Designing a minibinder for a cyclophilin TM1367-like domain

The binder covers a surface of strands, loops and a short helical stretch, where aromatic and aliphatic side chains lie among acidic residues and exposed backbone. This surface belongs to the target, a Cyclophilin TM1367-like domain-containing protein.

Target sequence: MKITIAIEDEEFAATFTKEFSPKTVEKIVDSLPIESEVMTWGDEVYFDIPVEMEEENAKETVSKGDLGYWPAGRTLCIFYGKTPLSESEENIIPASAVNIVGRIAEPDRLKRIDPKGGERIRVSEWY

Starting minibinder: NKALERRARELEEEIAELIAIVKELRKGERTPETARLEKEYREKLAFAPKELSKVKIAIKKLQ

Predicted starting complex, target first:
């Protein structure tokens, strides 16, 4: 499913995929559009979403460009580089395992924007 | 606000400690016990940055 992720005035193309976490994806899609506030942890943006879901094939490492859902924190996460636990961008280590739900285009552009926390973020269906 | 700034510094120190613990557990021998401990500390580590982000946002809004 094609979606738009907007951080302030910067829009990113993204996709949700049901390959790993189909139930989590369905709940997120049912909640669109989502408006929230950016939090950061290294080269990770995450934000509260109105979705409650347990672990669903959760992964303890992720790839640059992955979208993940963190069950305990009820947040959607965008990984665009190293977290403080990560030794490389090739093996990104989130603080907690995440349900993989999709991918974002242009993760290097997101890294250049370098969000600081507090930015408005919106996730909506792409039309 | 001095209270929020103190809380932010306390959280930064806690996060640094938790990162060091998790990295040390990941370097050592992998056993069921070290896997359990790593998971426990990663859960604590996951929440502390979230609280710090909220504190930093609150400080920014007061400026």
């Amino acid at each position: 499913m094609k979606i738009t992720i907007a951080i302030e005035d910067e829009e990113f193309a993204a996709t949700f995929t049901k390959e790993f976490s189909p139930k989590t994806v369905e709940k997120i899609v049912d909640s669109l559009p989502i408006e929230s506030e950016v939090m950061t942890w290294g080269d990770e943006v995450y934000f509260d979403i109105p979705v409650e879901m347990e672990e669903e094939n959760a992964k303890e490492t992720v790839s640059k460009g992955d979208l993940g859902y963190w069950p305990a924190g009820r947040t959607l996460c965008i990984f665009y580089g190293k977290t403080p636990l990560s030794e490389s961008e090739e093996n990104i280590i989130p603080a907690s395992a995440v349900n993989i739900v999709g991918r974002i285009a242009e993760p290097d552009r997101l890294k250049r924007i370098d969000p600081k926390g507090g930015e408005r973020i919106r996730v909506s269906e792409w039309y | 606000n001095k209270a929020l700034e103190r809380r932010a510094r306390e959280l930064e120190e806690e996060i640094a400690e938790l990162i060091a613990i998790v990295k040390e557990l990941r370097k050592g021998e992998r056993t069921p016990e070290t896997a359990r401990l790593e998971k426990e500390y990663r859960e604590k580590l996951a929440f502390a940055p979230k609280e710090l982000s909220k504190v930093k946002i609150a400080i920014k809004k007061l400026q």

The binder has two helices, and the second supplies most of the starting contacts. Residues below are the binder's unless marked as the target's. All structures and binding effects are computed rather than measured, and may be mistaken.

1. K23 lies against target L85, hydrogen-bonds to the backbone of target P84 and forms a salt bridge with target E87, while R26 grazes target I93. How does K23E+R26Q look for binding? Prediction: Poor; binding deteriorates, and the starting sequence remains the working design. E23 only brushes target P84, and Q26 has no stable contact. An acid near target E87 is plausibly unwelcome, though neither substitution is tested alone.

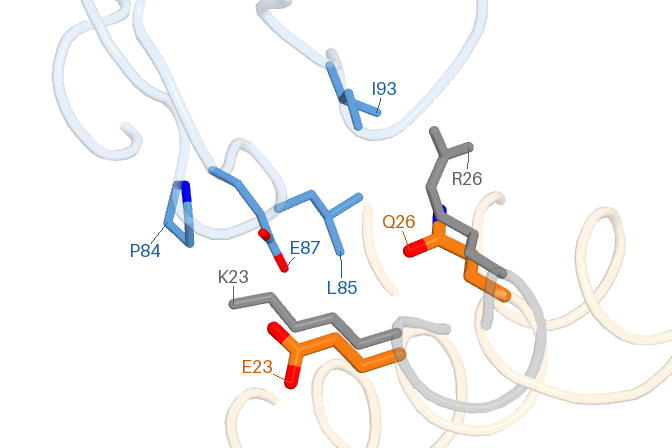
K23E+R26Q, with old side chains in gray, new ones in orange, and target P84, L85, E87 and I93 in blue. These views use one predicted model apiece and draw its polar contacts as dashes; only those that persist from model to model count as bonds in the text.

2. F47 rests against target W70 and A72. Would F47S tend to improve or spoil binding? Prediction: It tends to spoil it, so F47 stays. Serine hardly reaches target W70, and is probably too small and polar to cover this hydrophobic patch as the phenyl ring does.

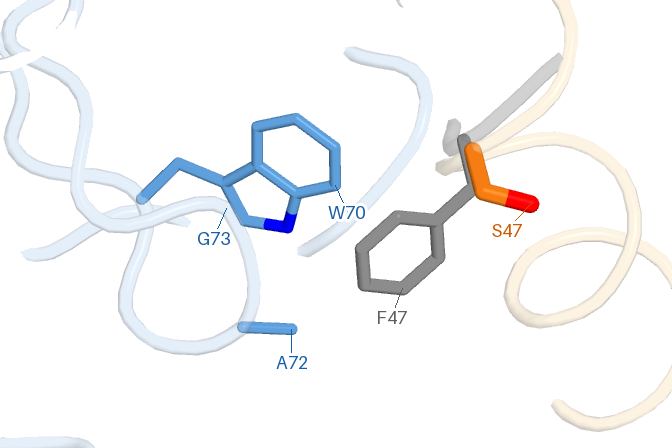
F47S beside target W70, A72 and G73.

3. Consider R26Q+I57S+K60R. I57 packs against target E37, G117 and G118, while R26 and K60 graze target I93 and G117, respectively. Does this mutant raise, lower or preserve binding? Prediction: It lowers it and is set aside. All three new residues make only glancing contacts. S53 also loses its hydrogen bond to the backbone of target T40, and K54 leaves target M39. The missing isoleucine bulk is a likely cause, though not isolated here.

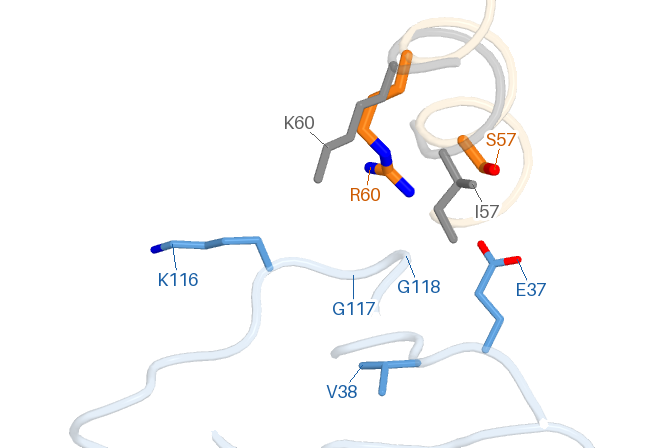
I57S+K60R beside target E37, V38, K116, G117 and G118.

4. R26 skims target I93, P49 sits on target W41 with a backbone hydrogen bond to target Y46, and K61 pairs with target E37. Indicate whether R26E+P49I+K61P raises, lowers or preserves binding. Prediction: It raises it, and this becomes the working design. I49 keeps proline's contacts and adds packing against target Y46, while E26 and P61 have no lasting partners. Elsewhere, K39 gains a salt bridge to target E55, and the first helix loses some contact with target P84 and L85. Fuller coverage of the aromatic pair by isoleucine may outweigh the losses, but credit cannot be assigned to one substitution.

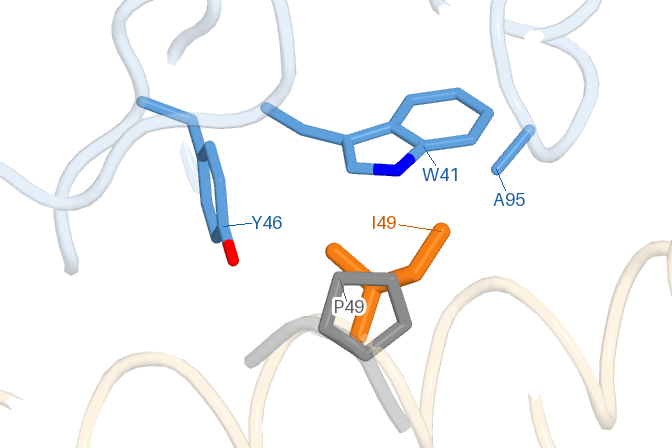
P49I beside target W41, Y46 and A95.

5. R42 forms a salt bridge with target E60 and hydrogen bonds to the backbone of target E60, P94 and A95. F47 covers target W70, A72 and G73, and K54 leans on target M39. Does R42W+F47M+K54L weaken binding? Prediction: Yes, greatly, and the mutant is dropped. The binder shifts, with W42 against target S96 and neither M47 nor L54 engaged. Tryptophan cannot reproduce arginine's charge or array of hydrogen bonds, which may explain the movement, although the other substitutions could contribute.

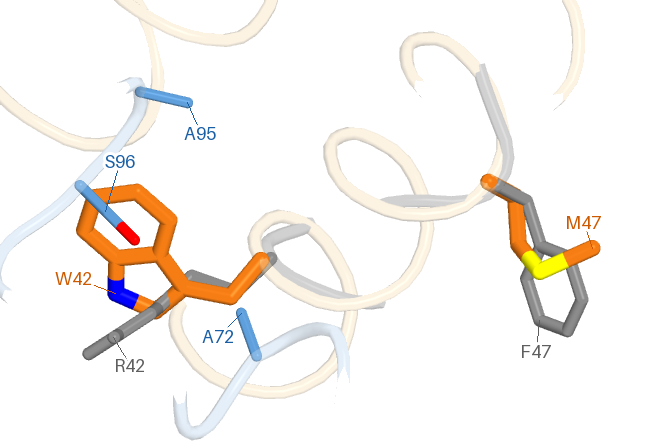
R42W+F47M near target A72, A95 and S96, with the old binder overlaid on the new pose.

6. K39 pairs with target E55, E43 hydrogen-bonds to target W70 and rests on target A72, and I49 covers target W41 and Y46. Would K39R+E43L+I49P be worth keeping? Prediction: No, binding declines sharply. R39 loses the salt bridge, L43 just brushes target A72, and P49 keeps its backbone hydrogen bond to target Y46 but no longer packs there. R42 also lets go of target E60. These losses may well add up.

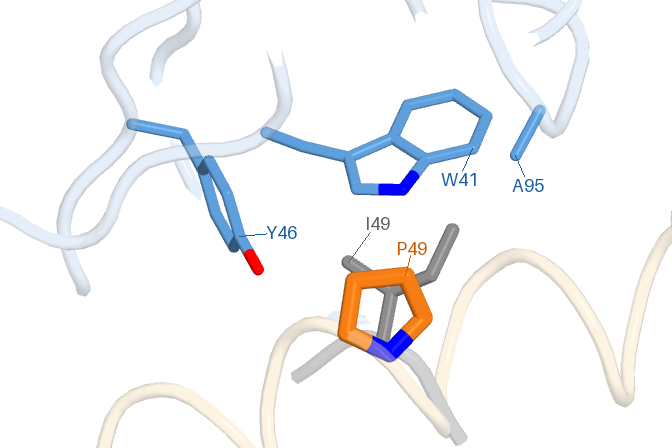
I49P beside target W41, Y46 and A95.

7. I57 lies across target E37, G117 and G118. How does I57S alone look for binding? Prediction: Poor; binding deteriorates, so I57 stays. Serine makes no consistent contact, and nearby S53 and K54 lose their hold on target Y46 and M39, respectively. Glycines leave the target's backbone accessible, and a bulky nonpolar side chain resting there probably steadies this end of the helix.

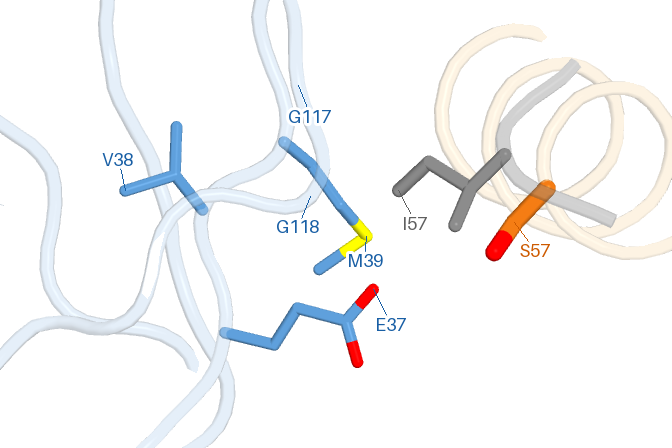
I57S beside target E37, V38, M39, G117 and G118.

8. P61 has no stable contact with the target. Would P61R tend to improve or spoil binding? Prediction: It tends to improve it, and R61 joins the working design. Arginine forms a salt bridge with target E37, as the original lysine does. K60 gains a hydrogen bond to the backbone of target G117, although L62 comes away from target G118 and E119. Both the restored charge pair and the removal of a helix-disrupting proline could help.

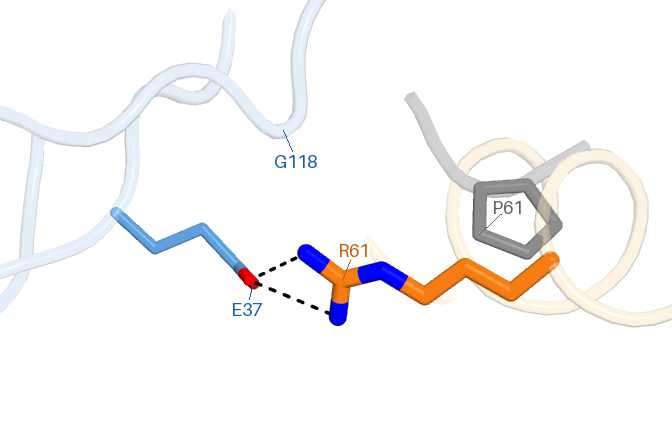
P61R beside target E37 and G118.

9. Consider I49Q+R61G, where I49 covers target W41 and Y46 and R61 pairs with target E37. Does it raise, lower or preserve binding? Prediction: It lowers it greatly and is discarded. Neither new residue engages the target, the binder moves, and K39 loses its salt bridge. Polar glutamine probably suits the aromatic patch poorly, while glycine offers no charge and little helix stability.

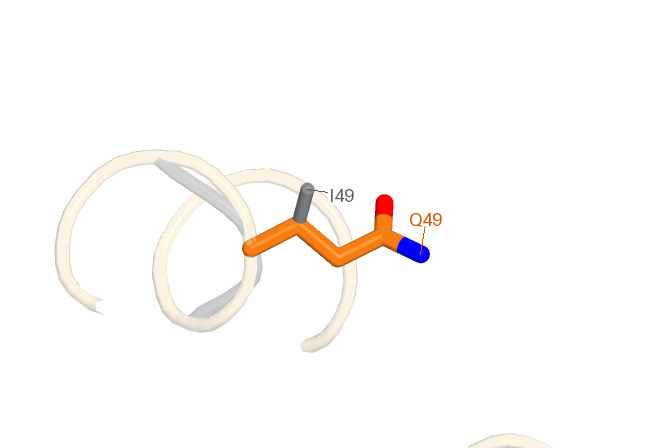
I49Q, with the old binder overlaid on the new pose and no target residue near enough to draw.

10. R42 bonds to the backbone of target E60, P94 and A95, and also pairs with the acid of target E60. Indicate whether R42M raises, lowers or preserves binding. Prediction: It lowers it greatly, so R42 stays. Methionine settles against target S96 as the binder shifts, parting K39 from target E55 and L45 from target L85. This single substitution suggests that arginine's polar network positions the whole binder, and that a long side chain is not enough.

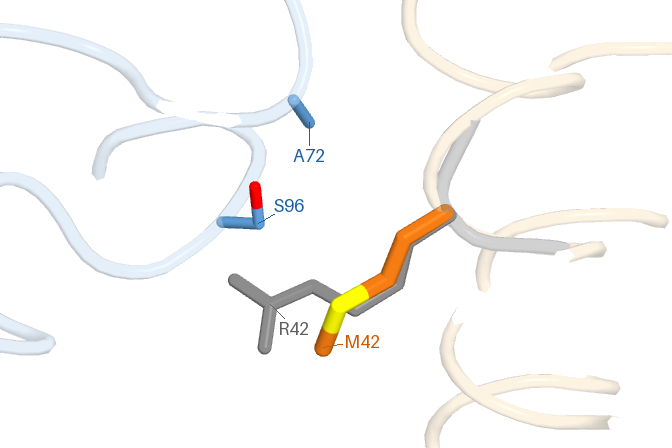
R42M near target A72 and S96, with the old binder overlaid on the new pose.

11. R42 holds target E60, P94 and A95, A46 nestles against target W70 and A95, and K60 bonds to the backbone of target G117. Does R42P+A46S+K60H weaken binding? Prediction: Yes, and the working design stands. In a shifted pose, P42 only skims target A72 and S96. S46 packs against target W70 and A72 and hydrogen-bonds to the latter's backbone, while H60 meets target K116. These contacts, with new bonds from K23 to the backbone of target P94 and A95, may partly offset losing arginine.

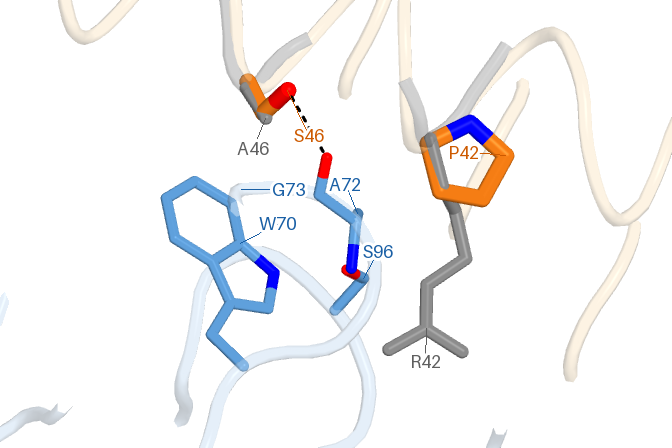
R42P+A46S near target W70, A72, G73 and S96, with the old binder overlaid on the new pose.

12. R30, in the loop between the helices, lightly touches target E60. Would R30K be worth keeping? Prediction: Not especially; binding barely changes, and R30 stays. Lysine makes no lasting contact, but it preserves the charge, and there is apparently little to lose.

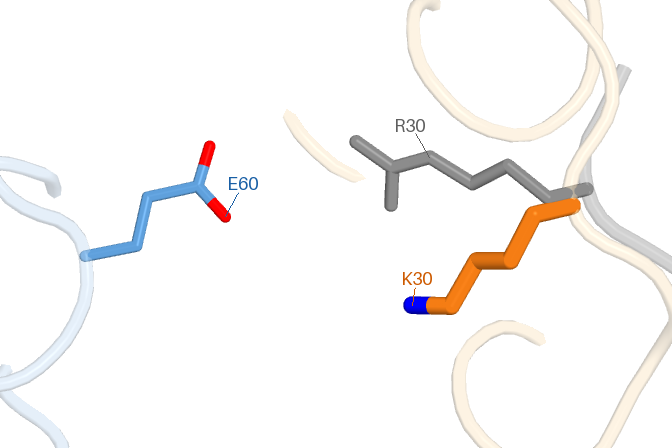
R30K beside target E60.

13. T34, early in the second helix, has no regular partner on the target. How does T34I look for binding? Prediction: Unremarkable, with binding essentially unchanged, and it is not adopted. Isoleucine finds no partner either, presumably because this position is too far from the target.

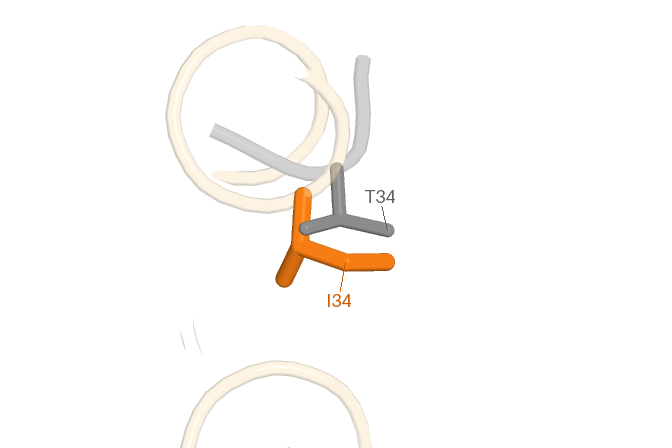
T34I, with no target residue near enough to draw.

14. Neither E13 nor E26, both in the first helix, makes a sustained target contact. Would E13A+E26R tend to improve or spoil binding? Prediction: It tends to improve it, and both substitutions enter the working design. A13 stays clear of the target and the restored R26 only grazes target I93, so contacts do not explain the gain. A more positive binder may simply suit this acidic surface.

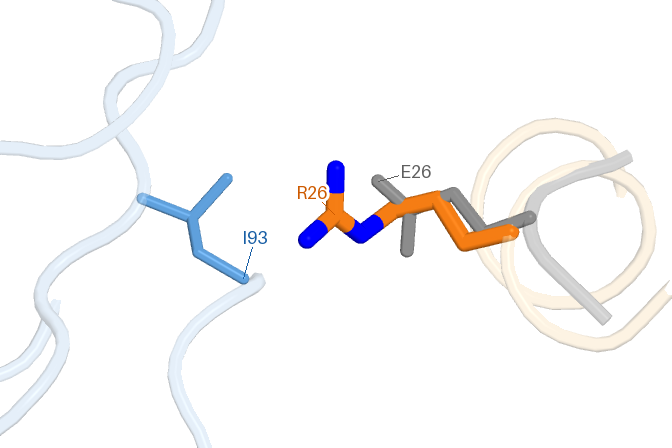
E26R beside target I93.

15. V22 touches target L85, and F47 covers target W70 and A72. S53 sits against target M39, hydrogen-bonding to target Y46 and the backbone of target T40. Consider V22E+F47M+S53E: does it raise, lower or preserve binding? Prediction: It lowers it greatly and is rejected. M47 keeps phenylalanine's partners, but E22 leaves target L85, and E53 presses against target M39 and T40 without serine's hydrogen bonds. Placing acids at a hydrophobic contact and a snug polar site is the likely cost, though their shares are unknown.

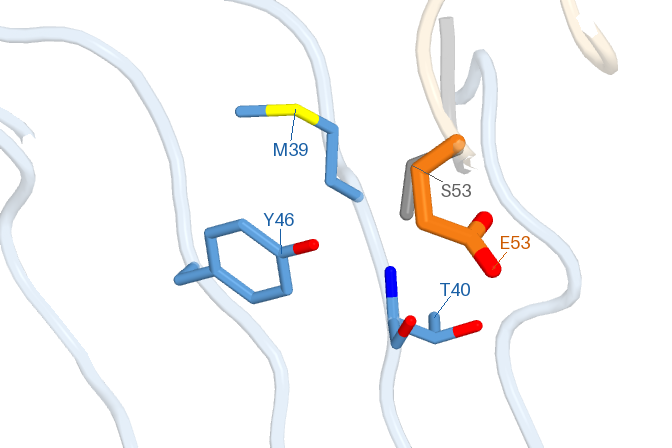
S53E beside target M39, T40 and Y46.

16. In the current working design, E43 only skims target W70, A72 and S96. Indicate whether E43L raises, lowers or preserves binding. Prediction: It preserves it, and E43 stays. Leucine makes the same faint contacts, and a new salt bridge from K54 to target D48 brings no clear benefit. This suggests that the decline in mutant 6 owes more to K39R or I49P, although the background differs.

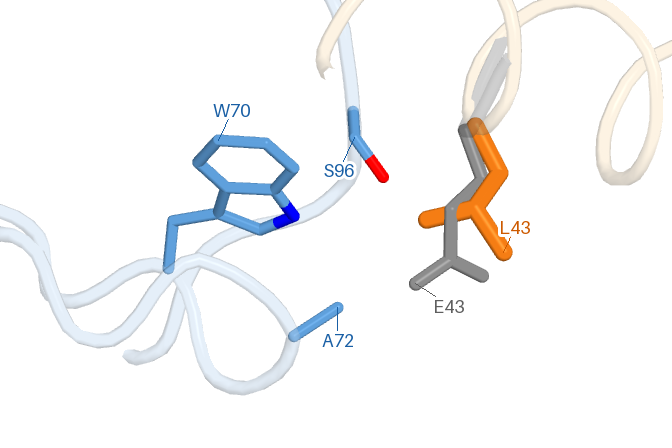
E43L beside target W70, A72 and S96.

17. T34 has no settled contact, and E43 brushes target W70, A72 and S96. Does T34S+E43L weaken binding? Prediction: No, binding looks unaffected, and the working design is unchanged. S34 remains unengaged, L43 now packs against target W70, and K54 again pairs with target D48. Both substituted positions seem tolerant, and an added contact need not improve predicted binding.

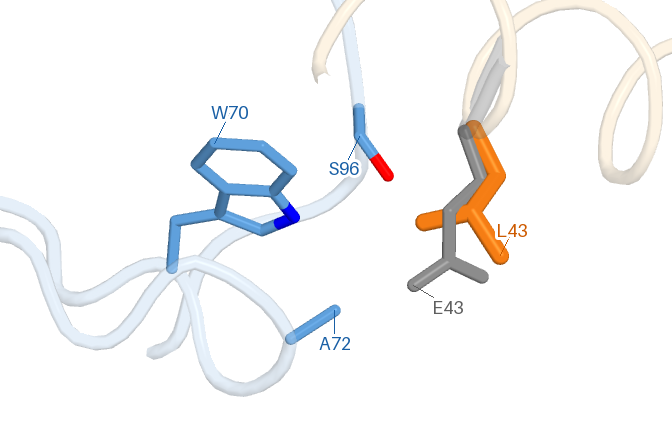
E43L in the double mutant, beside target W70, A72 and S96.

The best design overall is mutant 14, which differs from the start by E13A+P49I+K61R. It is predicted to bind far better than the starting design, and its interface is modelled with confidence.

Final sequence: NKALERRARELEAEIAELIAIVKELRKGERTPETARLEKEYREKLAFAIKELSKVKIAIKRLQ

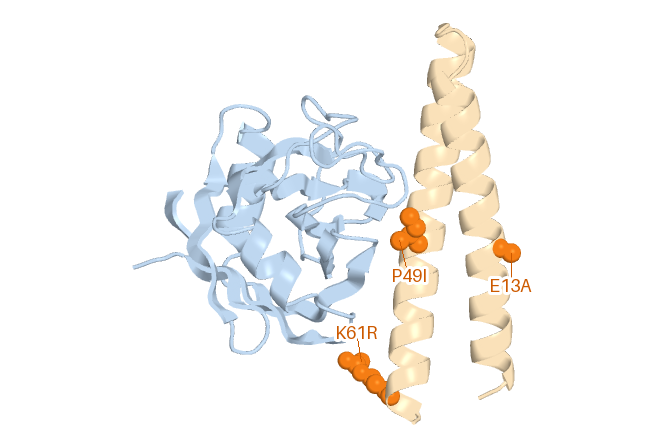
The final complex, with the target in pale blue, the binder in pale orange and side chains that differ from the start as orange spheres.

The predictions favor an interface carried by the second helix and anchored by arginine at position 42, which meets the charge of target E60 and the backbone of target E60, P94 and A95. They favor substantial hydrophobic side chains further along: F47 against target W70 and A72, I57 against target E37, G117 and G118, and probably I49 against target W41 and Y46, though that position only changes in combination. The best model also keeps a small hydrogen-bonding serine at 53, and I19, V22, K23 and L45 around target L85.

Positive charge appears to suit the target's acids. R61 pairing with target E37 has direct support, and the final model also pairs R30, K39 and K50 with target E60, E55 and D48, respectively. Positions 34 and 43 tolerate the substitutions tried, and position 30 accepts lysine. The predictions argue against replacing R42, shrinking F47 or I57 to serine, or leaving proline at 61. Less certainly, since the evidence comes from combined substitutions, they disfavor glutamine at 49 and acids at 22, 23 and 53.